The target is the plasmid stabilization protein, though the sequence shown may be only one domain of it: MNTKTYRLTLTAEMHLKKAVRDTKERWGIAQARQYSAALLAGFQHIAENHEGFNSPHRDDLATGTGFLIHLVEHRYIAFQPYDKDTIIIIGIFHESMDMPNRLKELQHMTMHEIATIQRES
The binder is a nanobody of 117 residues, and its starting sequence was: QVQLVESGGGLVQPGGSLRLSCAASRSTSRFLTAGWYRQAPGKERESVASHLLDFEPEYADSVKGRFTISRDNAKNTVYLQMNSLKPEDTAVYYCTTLFRSSGRLSWGQGTQVTVSS

Predicted complex (target, then binder):
């Protein structure tokens, strides 16, 4: 039905691995599998629906970065549209983190990582 | 949509070995997760081996020490090496994978493993 999809930057993949590893260490592998599936499904939900979100931007959190933010499973998902069908997930942060500082740290890396994704195509 | 093709099943005597393969048909992304499940006649599908992200693999107690999951990212292929096979390992084996570039778990159609004298 929908051609919308997502891709993860290497940094976002590292963030996903850490979130899932922390869940595995605390709650075991079954919970970690369930949690990772929920996060990945959430990325797909963002890919399909972000243009219709009531609050698709958290500009107060993402000031000056150009990134969009959505909450999934107690994580802020930072993403950026890539083309008409694809978003790029650039970071995954616990909802209690200092988002403006974390997003600024990513700005310099994002252009390089997006170019890497393009070459993987 | 990525299609998965399982192969390597067959008939083998107890104590024998088989290597199952699960190849992705069209993906150039790395696997995020991979797993093998099995279902014997009249029984529920059970997890056999799983490889979550880059964590160490997990195995069902009934196969620990005998089965090994591995993957070759260059070939987009997941393997299950099955050693010291027993009649109770007889089942249809299914693989499942998740890729970085797709939000949906993919499942293969299954490959039959029969362990019998």
């Amino acid at each position: 039905m929908n051609t919308k999809t997502y891709r993860l930057t290497l940094t976002a993949e590292m963030h996903l691995k850490k979130a899932v590893r922390d869940t595995k260490e605390r709650w075991g592998i079954a919970q970690a599998r369930q949690y990772s599936a929920a996060l990945l499904a959430g990325f797909q939900h963002i890919a399909e629906n972000h243009e219709g979100f009531n609050s698709p931007h958290r500009d107060d959190l993402a000031t000056g970065t150009g990134f969009l933010i959505h909450l999934v499973e107690h994580r802020y998902i930072a993403f950026q549209p890539y083309d008409k069908d694809t978003i790029i997930i650039i970071g995954i942060f616990h909802e209690s983190m200092d988002m403006p500082n974390r997003l600024k740290e990513l700005q310099h890396m994002t252009m390089h990582e997006i170019a890497t994704i393009q070459r993987e195509s | 949509q990525v299609q998965l093709v399982e192969s390597g099943g067959g008939l083998v005597q107890p104590g024998g070995s088989l290597r199952l393969s699960c190849a992705a048909s069209r993906s150039t992304s790395r696997f995020l997760t991979a797993g093998w499940y099995r279902q014997a006649p009249g029984k529920e599908r059970e997890s056999v081996a799983s490889h979550l992200l880059d964590f160490e693999p997990e195995y069902a107690d009934s196969v620990k020490g005998r089965f090994t999951i591995s993957r070759d990212n260059a070939k987009n292929t997941v393997y299950l090496q099955m050693n010291s096979l027993k009649p109770e390992d007889t089942a249809v084996y299914y693989c499942t994978t998740l890729f970085r570039s797709s939000g949906r778990l993919s499942w293969g159609q299954g490959t039959q493993v029969t362990v019998s004298s």

The site on the target combines one edge of a strand with the faces of nearby helices. The strand supplies Thr5, Tyr6, Arg7 and Leu8, and the loops beside it supply Asn2, Thr3, Lys4 and Thr9. The helices contribute Leu10, Glu13, Leu16, Lys17, Val20, Lys24, Ile29, Ala32, Arg33, Ser36, Ala37, Leu40, Gln44 and Glu120. The site is therefore mixed: greasy patches from leucine, valine and isoleucine, positive charge from lysine and arginine, and negative charge from two glutamates.

No laboratory measurement stands behind these notes: the structures came from a prediction model, and each effect was judged from how that model rated the interface. Whether any of these nanobodies really binds is unknown.

Binder residues are numbered sequentially along the chain. On that count the first binding loop (CDR1) lies around residues 28 to 33, the second (CDR2) around 50 to 58, and the third (CDR3) around 98 to 104. Each step changed one or two residues of the parent sequence, meaning the best design so far. The starting nanobody had no confidently predicted placement on the target, so its contacts could not be read.

Step 1 was Arg30Lys + Asp54Gly. The variant's affinity probably sank below that of the parent sequence, which stayed unchanged. Residue 30 lies in CDR1 and residue 54 in CDR2. The first mutation kept a positive charge, while the second removed a negative one along with the whole side chain. Neither parent nor variant had a trustworthy pose, so no contact can be cited. One possible reason is the lost negative charge, since the site is rich in lysine and arginine.

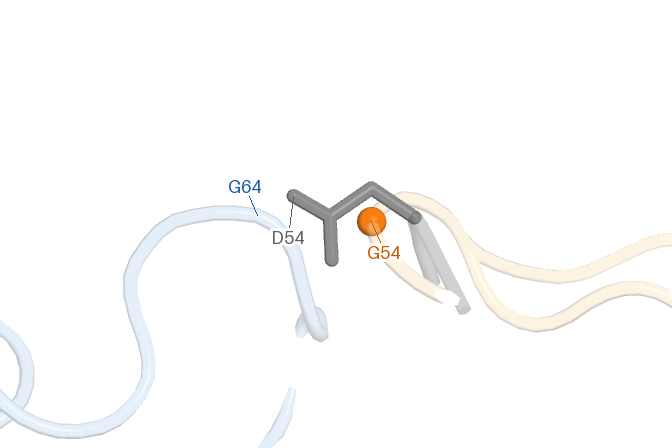
Close-up of Arg30Lys + Asp54Gly at position 54, with the old side chain gray, the new one orange and target residue Gly64 blue; the old binder is laid onto the new pose. Throughout, dashed lines are the polar contacts of just the one model drawn; only those that persist from model to model count as bonds in the text.

Step 2 was Ser50Trp + Leu52Arg. For binding to the target, the pair was predicted to be detrimental, and the parent sequence was kept. Both positions are in CDR2. A small polar serine became a large aromatic tryptophan, and a greasy leucine became a positively charged arginine. With no dependable pose on either side, the contacts do not explain the result. The added bulk or the added charge may have been unwelcome, but the step cannot separate them.

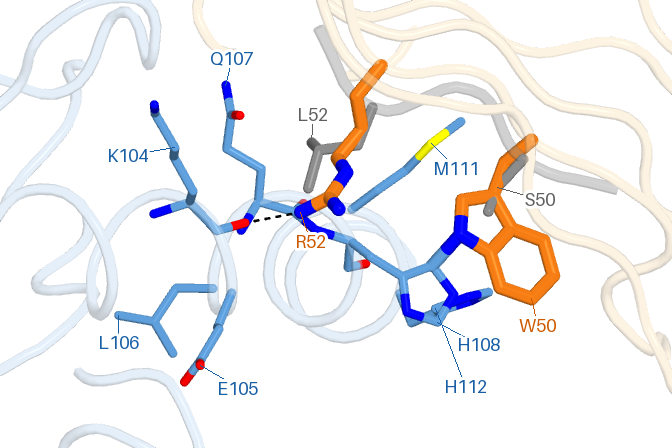
Close-up of Ser50Trp + Leu52Arg, with target residues Lys104, Glu105, Leu106, Gln107, His108, Met111 and His112; the old binder is laid onto the new pose.

Step 3 was Leu32Ile. Should the binder carry this mutation, its affinity for the target was expected to hold steady, and the parent sequence kept Leu32. The residue sits in CDR1. Leucine and isoleucine are both nonpolar and equal in size, differing only in where the side chain branches, which probably accounts for the small effect. The placement was uncertain before and after, so this rests on chemistry and not on observed contacts.

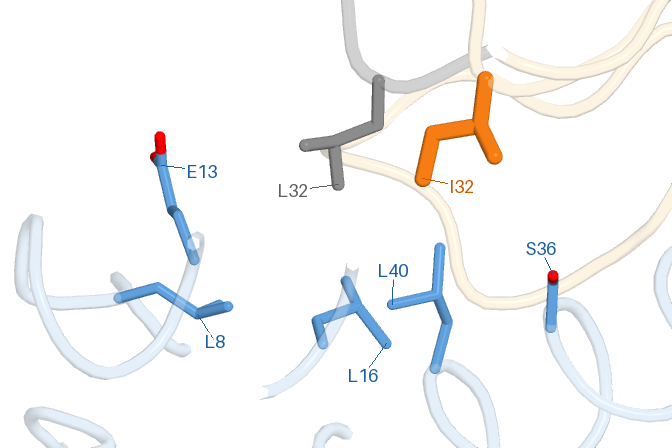
Close-up of Leu32Ile, with target residues Leu8, Glu13, Leu16, Ser36 and Leu40.

Step 4 was Ser50Thr + Gly103Phe. The predicted consequence was weakened binding, so neither mutation was carried forward. Ser50Thr, in CDR2, added one methyl group and kept the hydroxyl. Gly103Phe, in CDR3, was far more drastic, putting a large aromatic ring where there had been no side chain. The bulk at 103 is the likelier cause, but the two changes came together and no reliable contacts were available to settle it.

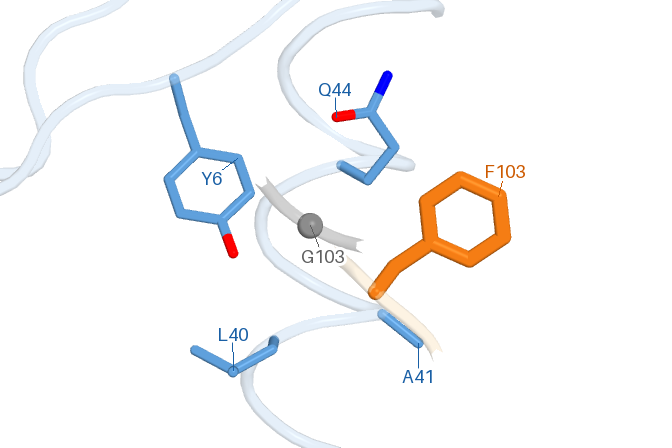
Close-up of Gly103Phe from the Ser50Thr + Gly103Phe step, with target residues Tyr6, Leu40, Ala41 and Gln44.

Step 5 was Leu52Tyr + Arg104Lys. The variant's affinity probably fell below the running best, and the parent sequence stayed as it was. In CDR2, leucine gave way to a larger aromatic residue with a polar hydroxyl. In CDR3, arginine gave way to lysine, which keeps the positive charge but has fewer groups able to form hydrogen bonds. Either change could have contributed. The model gave no firm pose from which to choose between them.

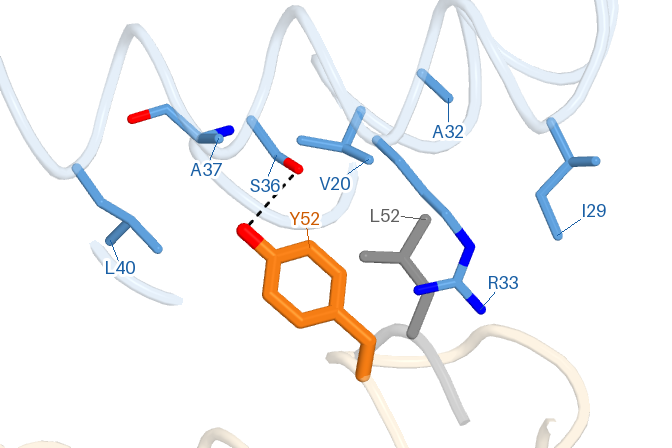
Close-up of Leu52Tyr from the Leu52Tyr + Arg104Lys step, with target residues Val20, Ile29, Ala32, Arg33, Ser36, Ala37 and Leu40.

Step 6 was Leu52Ile + Asp54Trp. For binding to the target, this combination was predicted to be detrimental, and it was set aside. Leu52Ile was a mild swap between nonpolar side chains of equal size. Asp54Trp replaced a small, negatively charged residue with a large aromatic one. The greater chemical change was at 54, so the loss of charge there is the more natural suspect. The uncertain poses could not confirm it.

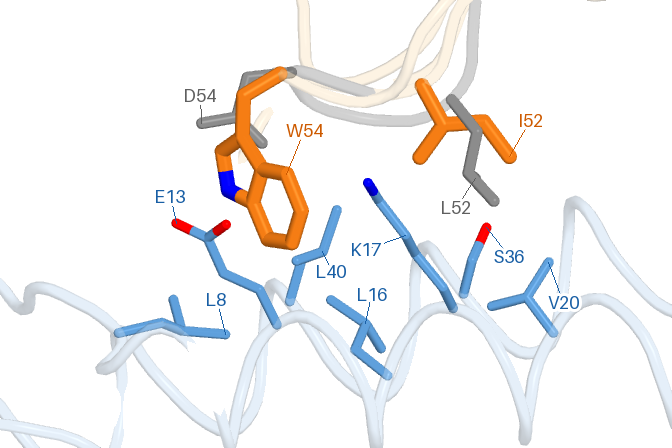
Close-up of Leu52Ile + Asp54Trp, with target residues Leu8, Glu13, Leu16, Lys17, Val20, Ser36 and Leu40; the old binder is laid onto the new pose.

Step 7 was Leu32His + Asp54Gln. Should the binder carry both, its affinity for the target was expected to fall, so the parent sequence remained in place. In CDR1, a greasy leucine became a polar histidine. In CDR2, aspartate became glutamine, which is still polar but carries no charge. The result fits a preference for a nonpolar residue at 32, for a negative charge at 54, or for both. No contact could be read with confidence.

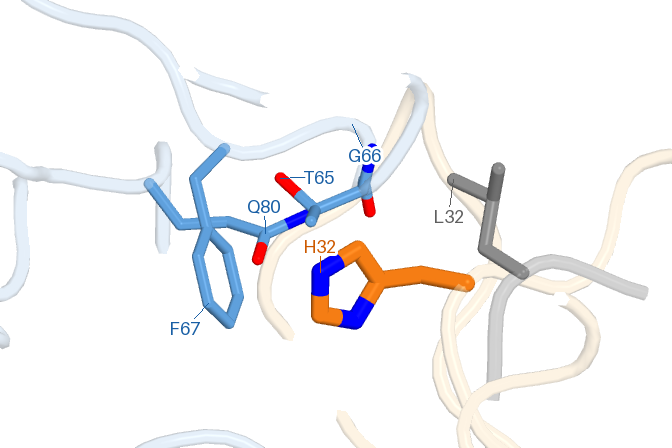
Close-up of Leu32His from the Leu32His + Asp54Gln step, with target residues Thr65, Gly66, Phe67 and Gln80; the old binder is laid onto the new pose.

Step 8 was Leu53Gly + Asp54Tyr. The predicted consequence was weakened binding, and the parent sequence did not change. These are neighbors in CDR2. The first mutation stripped away a greasy side chain, and the second exchanged a negative charge for an aromatic ring with a hydroxyl. Losing nonpolar surface and losing charge are both plausible costs. With the placement unsettled, the step could not tell them apart.

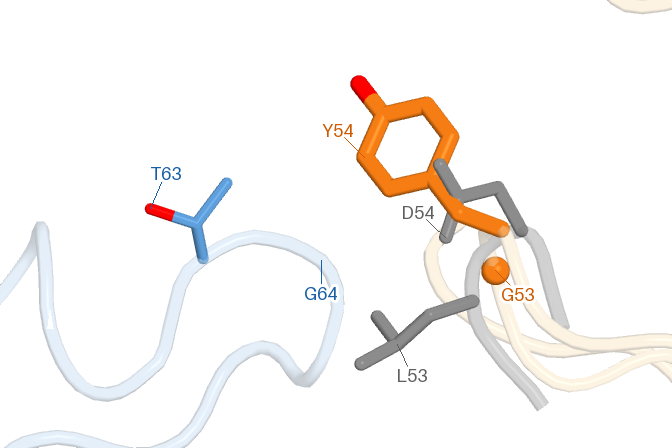
Close-up of Leu53Gly + Asp54Tyr, with target residues Thr63 and Gly64; the old binder is laid onto the new pose.

Step 9 was Arg30Lys + Ser101Arg. The variant's affinity probably stayed level with the running best, and the parent sequence was retained. Arg30Lys preserved the positive charge in CDR1, which may be why it cost little. Ser101Arg put a long, positively charged side chain in CDR3 in place of a small polar one. The pair as a whole was neutral, but opposing effects could be hidden inside it, and there was no sound pose to reveal them.

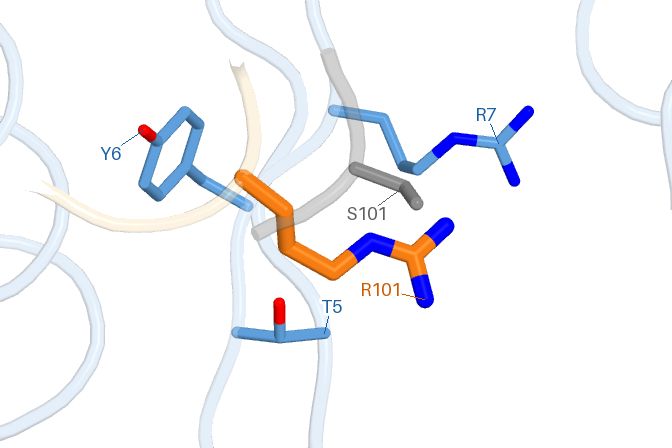
Close-up of Ser101Arg from the Arg30Lys + Ser101Arg step, with target residues Thr5, Tyr6 and Arg7.

Step 10 was Phe55Arg + Gly103Ala. For binding to the target, the pair was predicted to be detrimental, and the parent sequence kept Phe55 and Gly103. In CDR2, a nonpolar aromatic ring was replaced by a positive charge, which might suit a site already holding several lysines and arginines poorly. In CDR3, glycine gained only a methyl group. The contacts were too uncertain to assign the loss to one mutation.

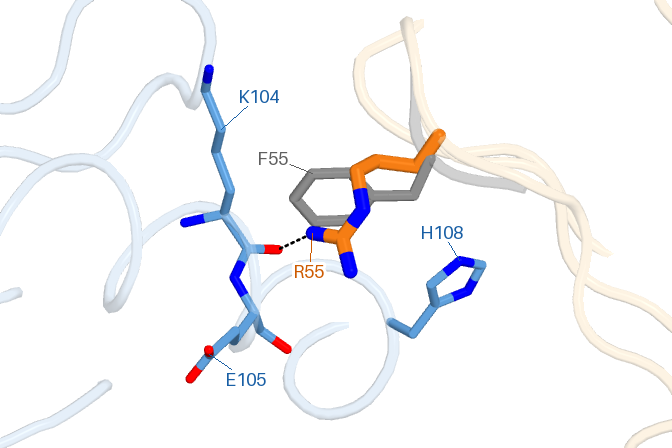
Close-up of Phe55Arg from the Phe55Arg + Gly103Ala step, with target residues Lys104, Glu105 and His108; the old binder is laid onto the new pose.

Step 11 was Asp54Ser + Gly103Ser. Should the binder carry both, its affinity for the target was expected to fall, and the parent sequence was left alone. Serine at 54, in CDR2, is small and polar like aspartate but has no charge. Serine at 103, in CDR3, adds a side chain where glycine has none. Either the missing charge or the added side chain could be responsible, and the unreliable pose did not say which.

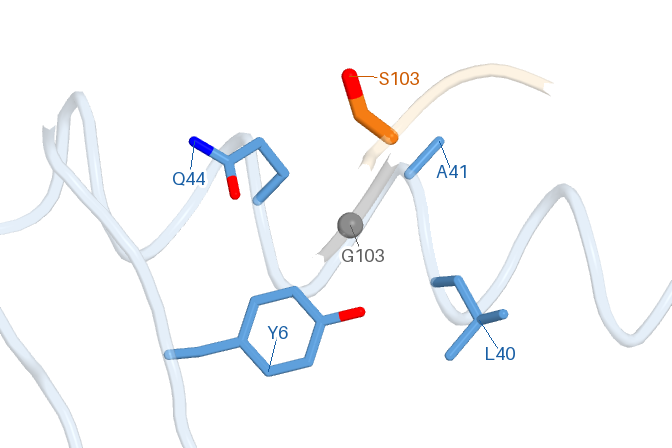
Close-up of Gly103Ser from the Asp54Ser + Gly103Ser step, with target residues Tyr6, Leu40, Ala41 and Gln44.

Step 12 was Thr33Val + Leu98Ile. The predicted consequence was greatly strengthened binding, and both mutations entered the parent sequence. The model now placed the nanobody confidently enough for contacts to be read. Val33, in CDR1, made only light contact with the target's Leu40, and Ile98, in CDR3, only brushed its Tyr6. Such slight contacts do not account for so large a gain. Replacing threonine's hydroxyl with a methyl group may have suited nonpolar surroundings, but the two mutations were never tested apart.

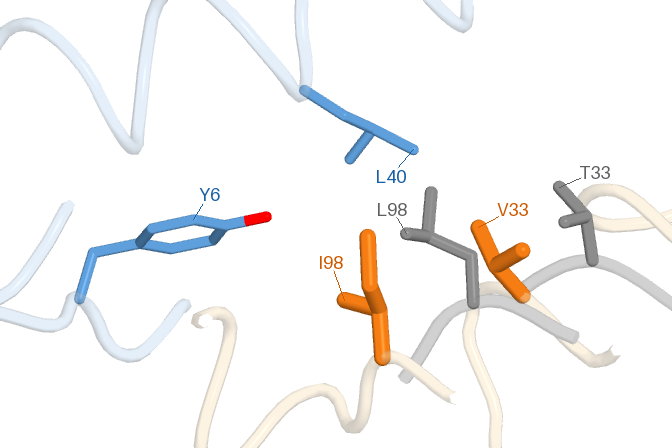
Close-up of Thr33Val + Leu98Ile, with target residues Tyr6 and Leu40.

Step 13 was Thr28Ile + Ser101Thr. The variant's affinity probably sank far below the running best, and the parent sequence kept Thr28 and Ser101. In the parent, Thr28 of CDR1 lightly touched the target's Glu120, and the backbone of Ser101 in CDR3 hydrogen-bonded to its Arg7. Ile28 had no steady target contact. Thr101 lost the hydrogen bond and only grazed Tyr6, Arg7, Leu8 and Glu13. The whole pose also shifted: the binder's Leu53 moved from Leu16 to Val20, and Phe55 left Ala32 and Arg33. The lost hydrogen bond may have mattered, but the shift makes any single cause doubtful.

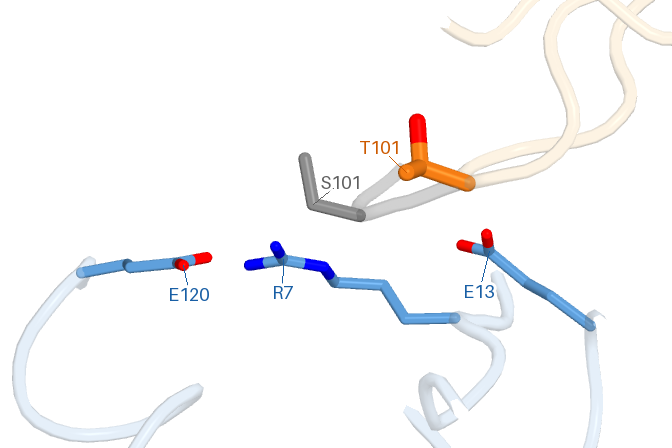
Close-up of Ser101Thr from the Thr28Ile + Ser101Thr step, with target residues Arg7, Glu13 and Glu120.

Step 14 was Thr28Asn + Glu58Gly. For binding to the target, the pair was predicted to be strongly detrimental, and it was not carried forward. Glu58, in CDR2, had rested against the target's Arg33 and formed a salt bridge with it. Gly58 had no charge to offer and merely touched Arg33. At position 28, the light contact with Glu120 looked the same with asparagine as with threonine. The broken salt bridge is thus the likelier reason, although the mutations were not separated. Elsewhere, the binder's Arg104 lost its contact with Thr5, while Leu32, Leu53 and Phe55 gained contacts that evidently did not compensate.

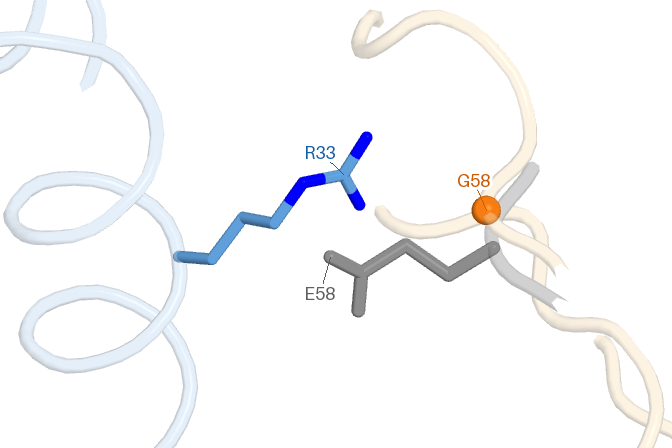
Close-up of Glu58Gly from the Thr28Asn + Glu58Gly step, with target residue Arg33.

Step 15 was Phe55Leu + Ser101Asn. Should the binder carry both, its affinity for the target was expected to rise, and the pair joined the parent sequence. In CDR2, Phe55 had lain against the target's Val20, Ile29, Ala32 and Arg33. Leu55 kept all of these but Ile29 and added Lys24, so a smaller nonpolar side chain still served. In CDR3, the backbone of residue 101 kept its hydrogen bond to Arg7, while the new asparagine side chain hydrogen-bonded to the backbone of Glu120 and rested on that residue. This extra polar contact may have helped, but the gain belongs to the pair.

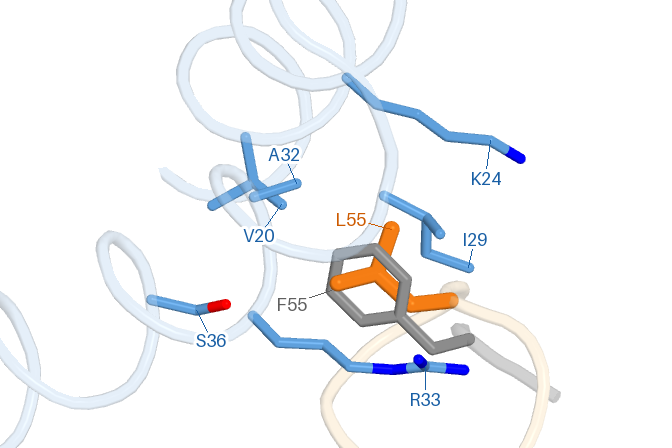
Close-up of Phe55Leu from the Phe55Leu + Ser101Asn step, with target residues Val20, Lys24, Ile29, Ala32, Arg33 and Ser36.

Step 16 was Ser102Phe. The predicted consequence was strengthened binding, and Phe102 became part of the parent sequence. This was a single mutation in CDR3, so the gain can be assigned to it. Ser102 had only skimmed the target's Thr5, Tyr6 and Arg7, whereas Phe102 settled firmly against Thr5. The neighboring Arg104 of the binder also came to rest on Thr5. A likely reason is size: phenylalanine offers much more surface than serine.

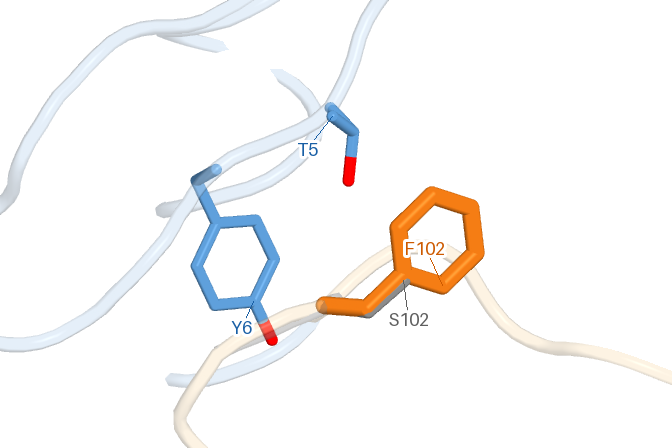
Close-up of Ser102Phe, with target residues Thr5 and Tyr6.

Step 17 was Arg30Ser. The variant's affinity probably stayed level with the running best, so the parent sequence kept Arg30. In CDR1, Arg30 had formed a salt bridge with the target's Glu13 but had also sat close to Lys17, which carries the same charge. Ser30 gave up the salt bridge, hydrogen-bonded to Glu13 instead, and no longer set two positive charges near each other. These gains and losses may have roughly cancelled.

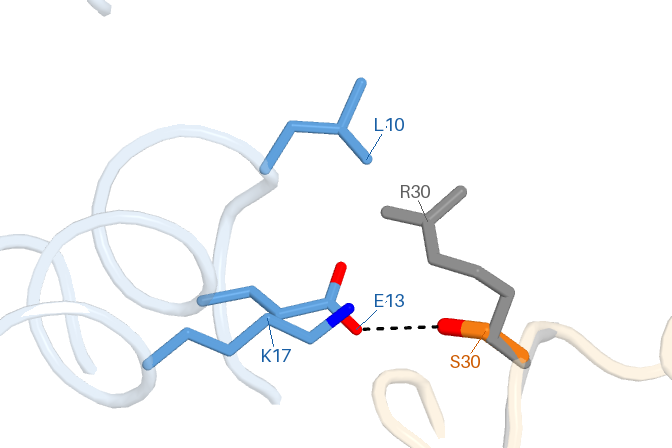
Close-up of Arg30Ser, with target residues Leu10, Glu13 and Lys17.

Step 18 was Asn101Ser + Phe102Glu. For binding to the target, the pair was predicted to be neutral, and the parent sequence kept Asn101 and Phe102. In CDR3, the backbone of residue 101 hydrogen-bonded to the target's Arg7 with either side chain. Phe102 had rested on Thr5. Glu102 did the same and added a hydrogen bond to it. That polar contact may have made up for the lost aromatic ring, so aromaticity does not look essential here.

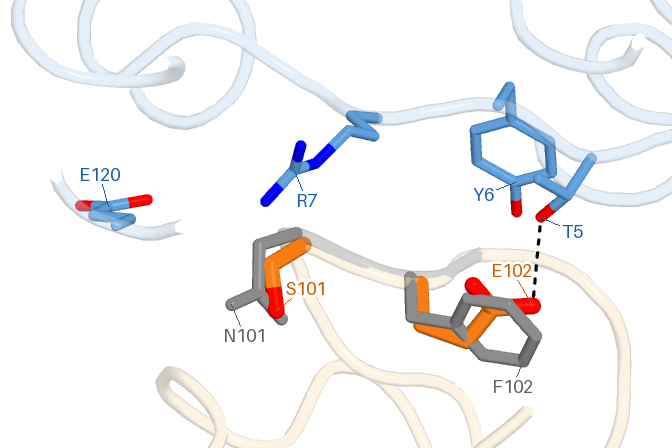
Close-up of Asn101Ser + Phe102Glu, with target residues Thr5, Tyr6, Arg7 and Glu120.

Step 19 was Ser29Gly + Arg30Ser. Should the binder carry both, its affinity for the target was expected to hold steady, and the parent sequence was again retained. Residue 29, in CDR1, had no steady target contact as serine or as glycine, which fits its small influence. At 30, the salt bridge with Glu13 again gave way to a hydrogen bond. Elsewhere, the binder's Leu32 lost its contact with Glu13, while Leu52 gained one with Ser36 and Asn101 gained contacts with Arg7. The balance was about even.

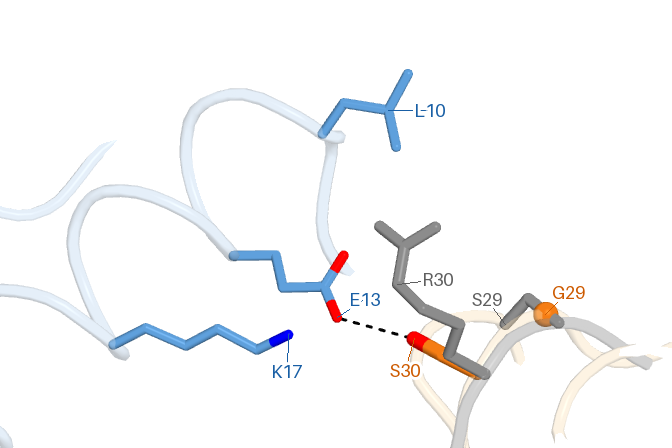
Close-up of Ser29Gly + Arg30Ser, with target residues Leu10, Glu13 and Lys17.

The best design overall was the parent sequence set at step 16. It carries Thr33Val, Phe55Leu, Leu98Ile, Ser101Asn and Ser102Phe, and it was predicted to bind far better than the starting nanobody, with a confidently modelled interface: QVQLVESGGGLVQPGGSLRLSCAASRSTSRFLVAGWYRQAPGKERESVASHLLDLEPEYADSVKGRFTISRDNAKNTVYLQMNSLKPEDTAVYYCTTIFRNFGRLSWGQGTQVTVSS

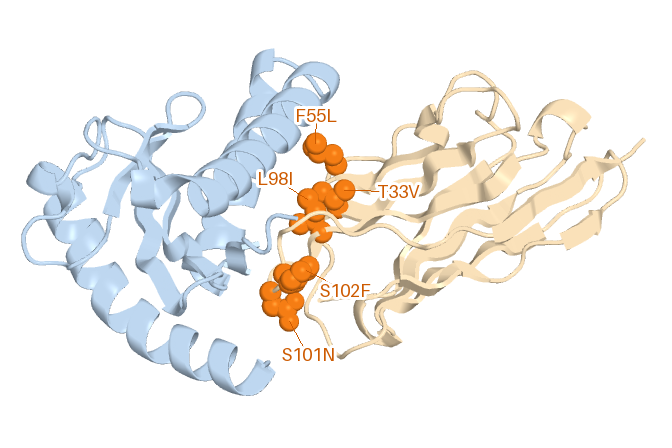
The whole final complex, with the target in pale blue, the binder in pale orange and the side chains that differ from the start as orange spheres.

What does this target want from a binder? In CDR2, the predictions favor negative charge facing the target's basic residues. In the final model, Asp54 forms a salt bridge with Lys17, and Glu58 forms one with Arg33. Every replacement at 54 removed the charge and every one was predicted to be worse, as was the only replacement at 58, though each came with a second mutation.

Between those charges, the predictions favor nonpolar side chains of moderate size. Leu53 rests on Leu16 and Val20, and Leu55 on Val20, Lys24, Ala32 and Arg33. Leu52 lies against Arg33, and its replacements by arginine, tyrosine and isoleucine all accompanied predicted losses, none of them tested alone. In CDR1, Leu32 meets Leu8 and Glu13, and isoleucine did as well there. Val33 and Ile98 came with the largest predicted gain, but how it divides between them is unknown.

CDR3 runs along the target's strand. Arg100, never varied, forms salt bridges with Glu13 and Glu120 and hydrogen-bonds to Leu8. The backbone of Asn101 hydrogen-bonds to Arg7, and that of Gly103 to Thr5 and Tyr6. Arg104 reaches the backbone of Asn2 through its side chain. A side chain larger than serine looks useful at 102, against Thr5. Glycine is the safer choice at 103, since phenylalanine, alanine and serine all accompanied predicted losses, again with partners.

Positions 29 and 30 appear tolerant: glycine at 29 and serine at 30 changed little. What the predictions advise against is removing the negative charges at 54 and 58, placing a positive charge at 52 or 55, and adding a side chain at 103. Most of this advice comes from paired mutations, so single changes at 54, 58 and 103 would be the most instructive tests to run next.